Mutating a minibinder against an ASCH domain-containing protein

The target is an ASCH domain-containing protein from Verrucomicrobia bacterium SCN 57-15.

Target sequence: MILSFGLAKAPALAKTKTVTRRDWSDKYASQFRPGTIHSAWTAAPYARGKFIGKIEIISIQREALVNLSKSREYAREELRKEGGLWTLPEFLKLFEELRFGHPFRVEFKWL

Starting binder sequence: SEVKEHMKKLKNFRKDIKKFKKKKKKELKKAKKAAKKSGSKEDLEELEQERQMWEYLTTMSLDNQEEHFKDSIKQMELAEKKKKMQ

Every structure here, and every gain, loss or tie in affinity, is a computational estimate rather than a measurement.

1. Under L to I at position 57 and L to V at position 78, predicted affinity for the target goes down sharply. In the incumbent, binder L57 on helix 2 rests against target P45, while L78 on helix 3 nestles among target L7, L94, F95, L98 and F100. The mutant cannot be placed reliably. Both new side chains branch near the backbone, which suits a helix less well, and valine may also underfill its hydrophobic patch.

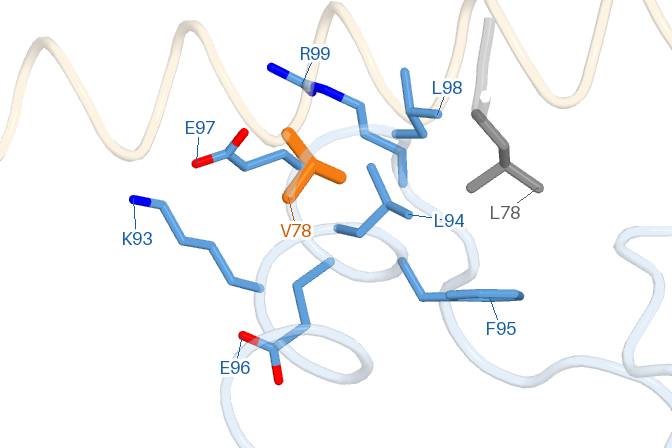
L to V at position 78, overlaid on the incumbent's pose near target L94, F95 and L98, with the old side chain gray, the new one orange and target residues blue. Each close-up shows one of several predicted models, with close polar atoms joined by dashes; the description keeps to bonds found in a majority of the models.

2. The mutant with K to I at position 9, D to W at position 71 and L to Y at position 78 is thought to be far less able to bind. Binder K9, on helix 1, only grazes target Y46, but D71, on helix 3, forms a salt bridge with target R22 and a hydrogen bond to target W24. No dependable pose emerges. Tryptophan cannot supply that charge, and tyrosine brings a hydroxyl to a greasy site, so either could contribute.

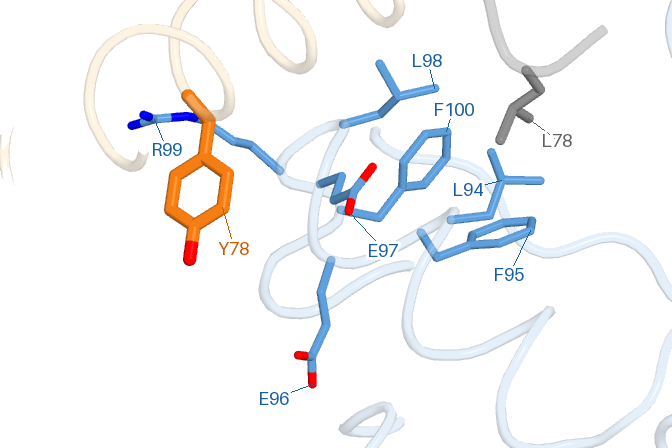
L to Y at position 78, overlaid on the incumbent's pose near target L94, F95, L98 and F100.

3. Predicted affinity after W to Y at position 54 and F to Y at position 69 stands below that of the incumbent. Binder W54 lies against target P45 and Y46, and binder F69 also meets that tyrosine. The mutant's placement is uncertain, but this loop may prefer the less polar original rings.

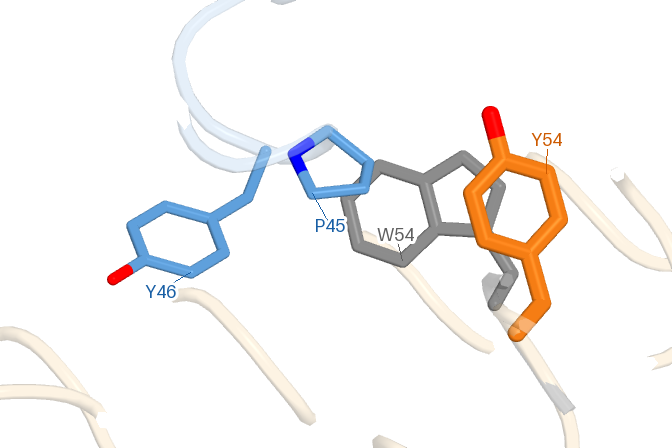
W to Y at position 54, with target P45 and Y46.

4. If E to P at position 67, F to V at position 69 and L to F at position 78 are introduced, binding is expected to weaken greatly. Binder E67 hydrogen-bonds to target S25 and touches target Y28. Proline gives up that bonding and tends to break helices, while valine removes a ring beside target Y46. With no trustworthy pose, the effect of F78 cannot be separated from these liabilities.

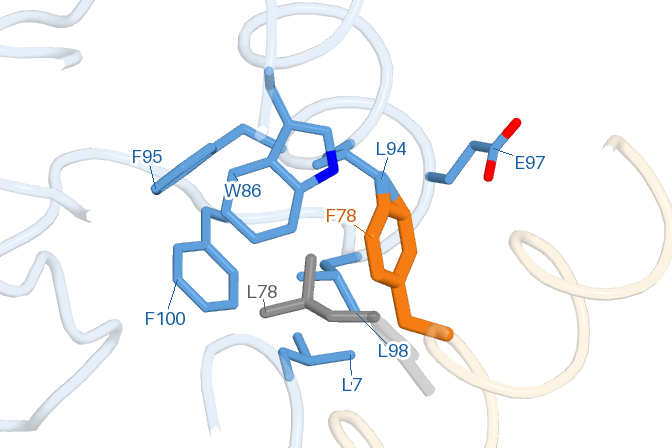
L to F at position 78, with target L7, L94, F95, L98 and F100.

5. Under L to Y at position 10, D to N at position 71 and K to R at position 81, computed affinity drops steeply. Binder L10 contacts target Y46, and binder K81 pairs with target E97. Arginine keeps the positive charge, whereas asparagine keeps aspartate's shape without its charge. Losing the bridge to target R22 is a plausible cause, though the mutant's position is unresolved.

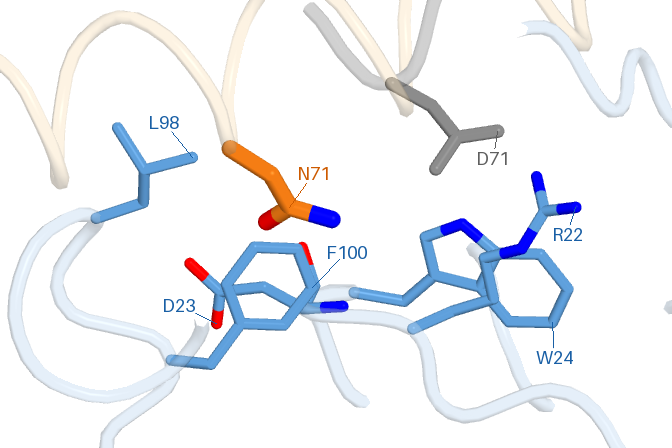
D to N at position 71, overlaid on the incumbent's pose near target R22, D23 and W24.

6. Combining K to N at position 74, Q to D at position 75 and L to V at position 78 is predicted to leave the binder much less able to bind. Binder K74 bridges to target D23 and bonds to the backbone of target L98, while binder Q75 leans on target R22. No reliable complex results. All the replacements are shorter, so this stretch of helix 3 may no longer reach its partners.

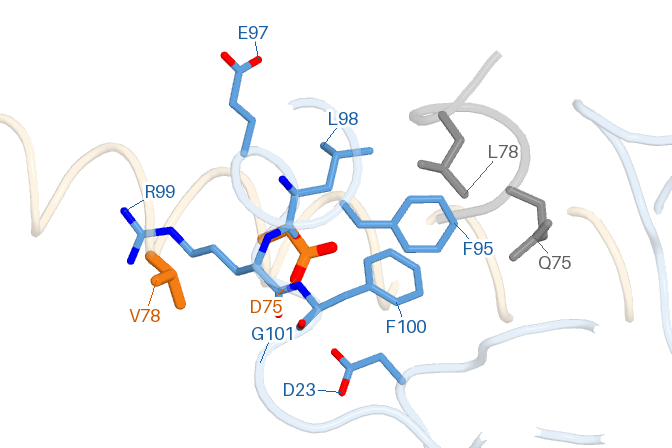
L to V at position 78 and Q to D at position 75, overlaid on the incumbent's pose near target D23, F95, L98 and F100.

7. Modelled affinity after M to E at position 53, D to S at position 71 and E to L at position 77 stands far below the incumbent's. Binder M53, on helix 2, sits among target I2, W41 and P45, and binder E77 touches target L98. The mutant finds no convincing placement. Glutamate puts a charge into nonpolar surroundings, and serine cannot replace the salt bridge to target R22.

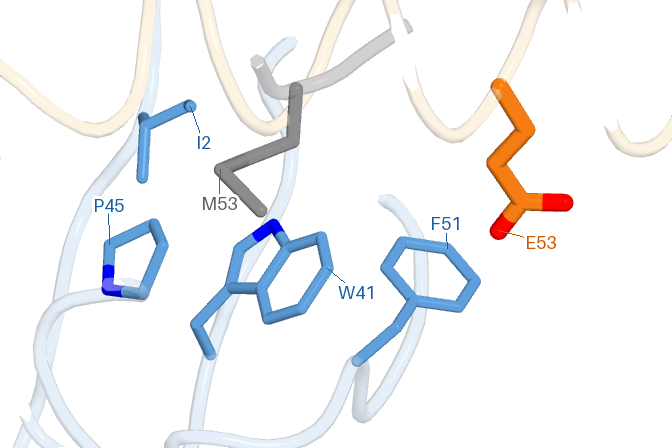
M to E at position 53, overlaid on the incumbent's pose near target I2, W41, P45 and F51.

8. If D to L at position 71 and K to Y at position 81 are introduced, binding is expected to weaken severely. The mutations remove the charges that pair with target R22 and E97, respectively. The pose is again uncertain, but added hydrophobic surface apparently does not compensate.

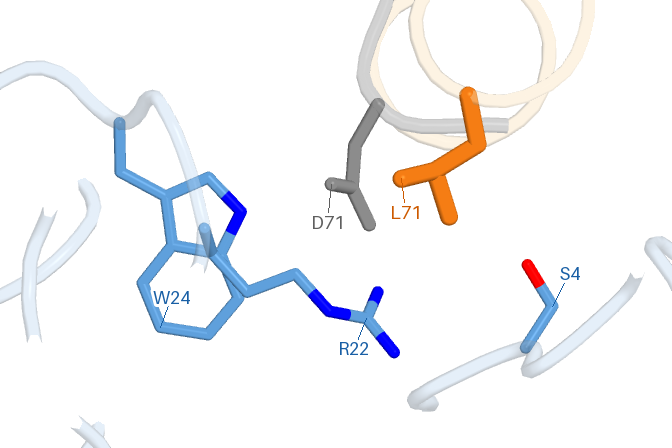
D to L at position 71, overlaid on the incumbent's pose near target S4, R22 and W24.

9. Under Q to N at position 49, N to T at position 64 and E to L at position 77, predicted affinity goes up greatly, and this mutant becomes the incumbent. On binder helix 2, Q49 lay against target F51, whereas N49 bonds to its backbone and touches target K50. Binder T64 trades a hydrogen bond to target Q31 for contact with target M1, and binder L77 has no lasting partner. The whole binder shifts: its I17 and F20 reach target Y46 and its E46 pairs with target K50, while its D63 leaves target K27. The gain may reflect this new seating more than any one side chain.

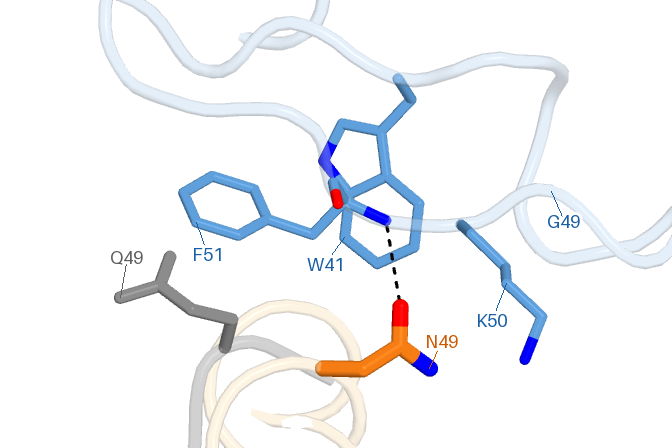
Q to N at position 49, with the old binder overlaid on the new pose near target W41, K50 and F51.

10. The mutant with E to Y at position 50 and E to L at position 67 is thought to be better able to bind, and it takes over as incumbent. Binder position 50 has no persistent target contact before or after. Binder L67 touches target Y28 as the glutamate did, and a nonpolar side chain plausibly suits that ring better. The gain comes despite losing the salt bridge to target K50, and neither mutation is tested alone.

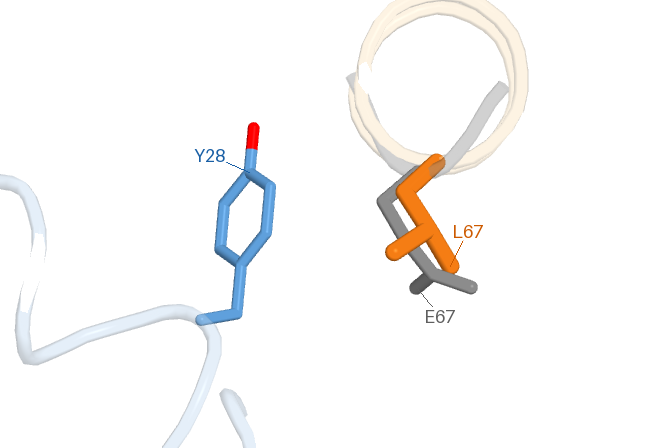
E to L at position 67, with target Y28.

11. Predicted affinity after H to N at position 6, N to Q at position 49 and K to L at position 82 stands above that of the incumbent, so all three are carried forward. Binder N6 keeps histidine's contact with target A47. The restored binder Q49 retains the backbone bond to target F51, leaves target W41 and lies against target K50 and F51. Binder L82, on helix 3, adds target L94 to the lysine's contact with target W86, probably extending the hydrophobic seam.

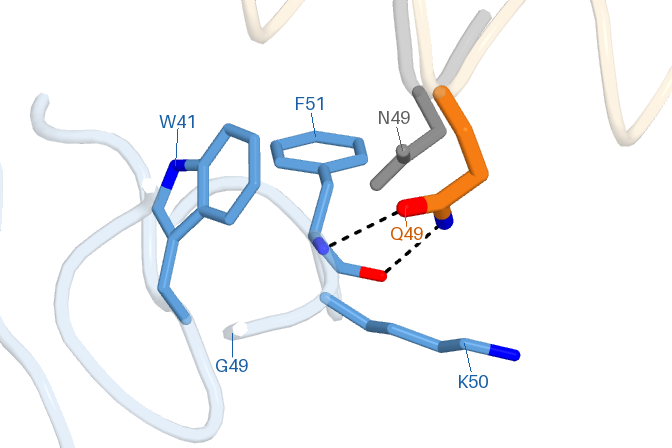
N to Q at position 49, with target W41, K50 and F51.

12. If F to M at position 13 and M to K at position 53 are introduced, binding is expected to weaken. Binder F13, on helix 1, sits against target Y46, which methionine merely brushes. Binder K53 still meets target W41 but loses target P45. Both mutations thin the nonpolar cover on this loop, a likely source of the decline.

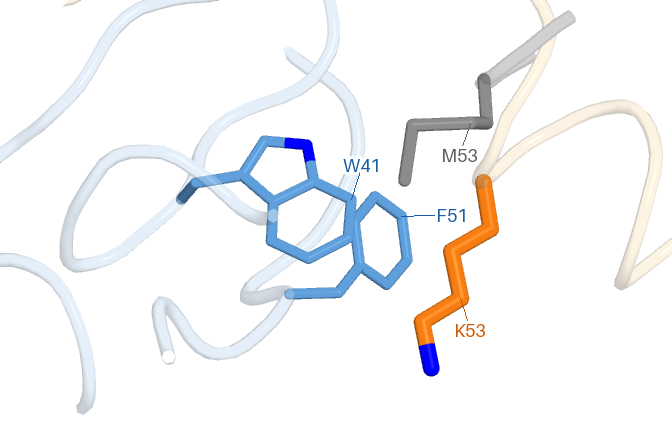
M to K at position 53, with the old binder overlaid on the new pose near target W41 and F51.

13. Under Y to E at position 56 and K to S at position 81, computed affinity holds steady, and the incumbent stays. Binder Y56, on helix 2, rests on target I2 and P45. Glutamate keeps the first, loses the second and hydrogen-bonds to target S39 and W41, perhaps an even exchange. Binder K81 now only skims the target, so shortening it probably costs little.

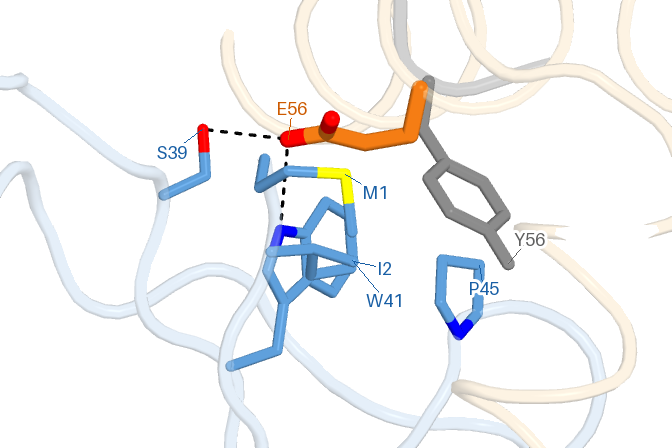
Y to E at position 56, with target I2, S39, W41 and P45.

14. Combining M to I at position 53 and Q to E at position 75 is predicted to leave the binder less able to bind. Binder I53 retains target W41 and P45. Binder E75 gains hydrogen bonds to target S4 and the backbone of target G6, but leaves target R22. Elsewhere, binder M60 and T64 lose target M1, and binder L67 loses target Y28. Those losses, or the cost of partly burying a charge, may outweigh the new bonds.

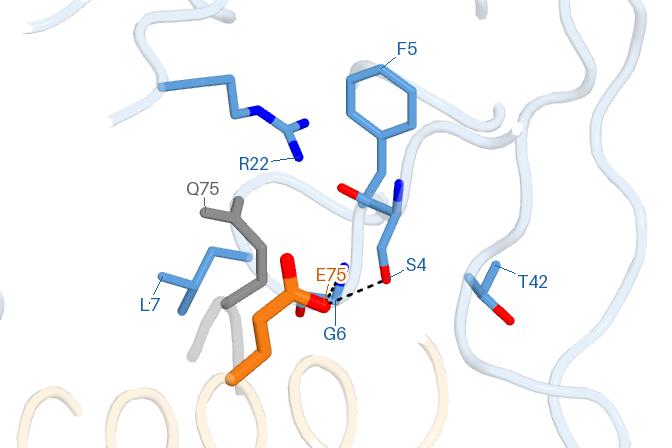
Q to E at position 75, with target S4, G6, L7 and R22.

15. Modelled affinity after F to K at position 20, M to P at position 53 and D to Y at position 71 stands far below the incumbent's. No credible pose is found, and each mutation is suspect. Lysine removes a ring from beside target Y46, proline probably disrupts binder helix 2, and tyrosine forfeits the salt bridge to target R22.

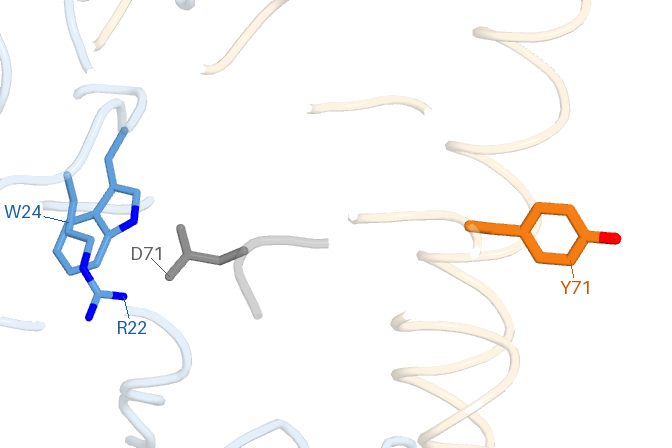
D to Y at position 71, overlaid on the incumbent's pose near target R22 and W24.

16. If Y to Q at position 56 and D to E at position 71 are introduced, binding is expected to weaken greatly. Binder Q56 behaves much like the tolerated E56, exchanging target P45 for target W41 and S39. Binder E71 keeps the salt bridge to target R22 and the hydrogen bond to target W24, though it no longer nestles against that ring. These contacts hardly explain so large a drop. Glutamate's extra length may displace helix 3, since binder F69 loses target A44 and binder Q75 loses target L7.

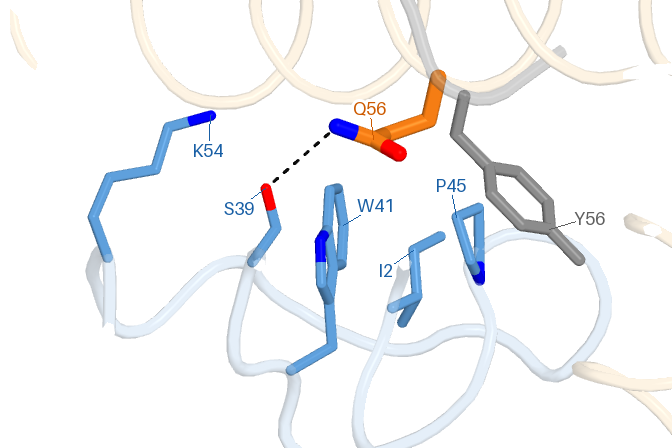
Y to Q at position 56, with target I2, S39, W41 and P45.

17. Under Y to G at position 56, L to F at position 67 and L to F at position 78, predicted affinity is essentially unchanged, and the incumbent remains. Binder G56 scarcely reaches target I2. Binder F67 adds target W24 to its contact with target Y28, and binder F78 swaps target F95 for F100. Gains and losses may cancel. Position 78 can evidently hold a ring here, which suggests that the companion mutations mattered in mutant 4.

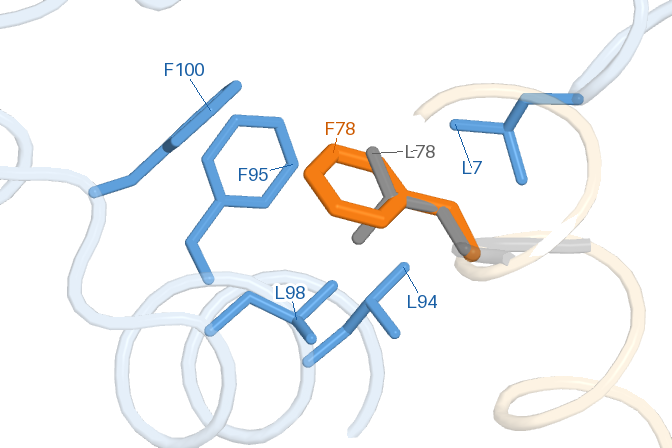
L to F at position 78, with target L7, L94, F95, L98 and F100.

The best design overall is mutant 11, predicted to bind far more strongly than the start. It carries N6, Y50, T64, L67, L77 and L82, with position 49 back at its original glutamine.

Final binder sequence: SEVKENMKKLKNFRKDIKKFKKKKKKELKKAKKAAKKSGSKEDLEELEQYRQMWEYLTTMSLDTQELHFKDSIKQMLLAEKLKKMQ

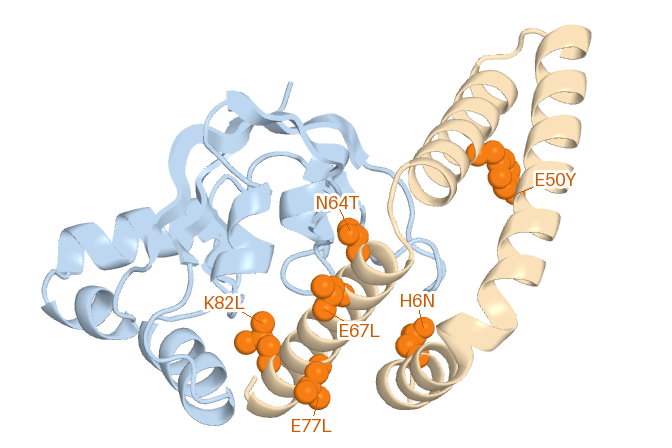
The final complex, with the target pale blue, the binder pale orange and side chains that differ from the start as orange spheres.

The predictions favor a binder whose helix 3 pairs a precise polar anchor with hydrophobic packing. The anchor is aspartate at binder position 71, facing target R22 and W24. Every mutant replacing it, even with glutamate, fares far worse, although each carries other mutations too. Nearby, binder H68 and S72 hydrogen-bond to target S4 and the backbone of target A44. For packing, the predictions favor leucine or phenylalanine at binder position 78, among target L7, L94 and L98, and at position 67, against target Y28, with leucine at position 82 beside target W86.

Around target W41, P45 and Y46, the favored binder offers nonpolar side chains: F13, I17, F20, M53 and F69. Its Q49 bonds to the backbone of target F51. Binder positions 56 and 81 appear more forgiving.

Changes best avoided, though seen only in combination, are prolines within helices, charges at binder position 53, acids at position 75, and valine or tyrosine at position 78. Extra hydrogen bonds alone do not ensure higher predicted affinity, especially when packing is lost elsewhere.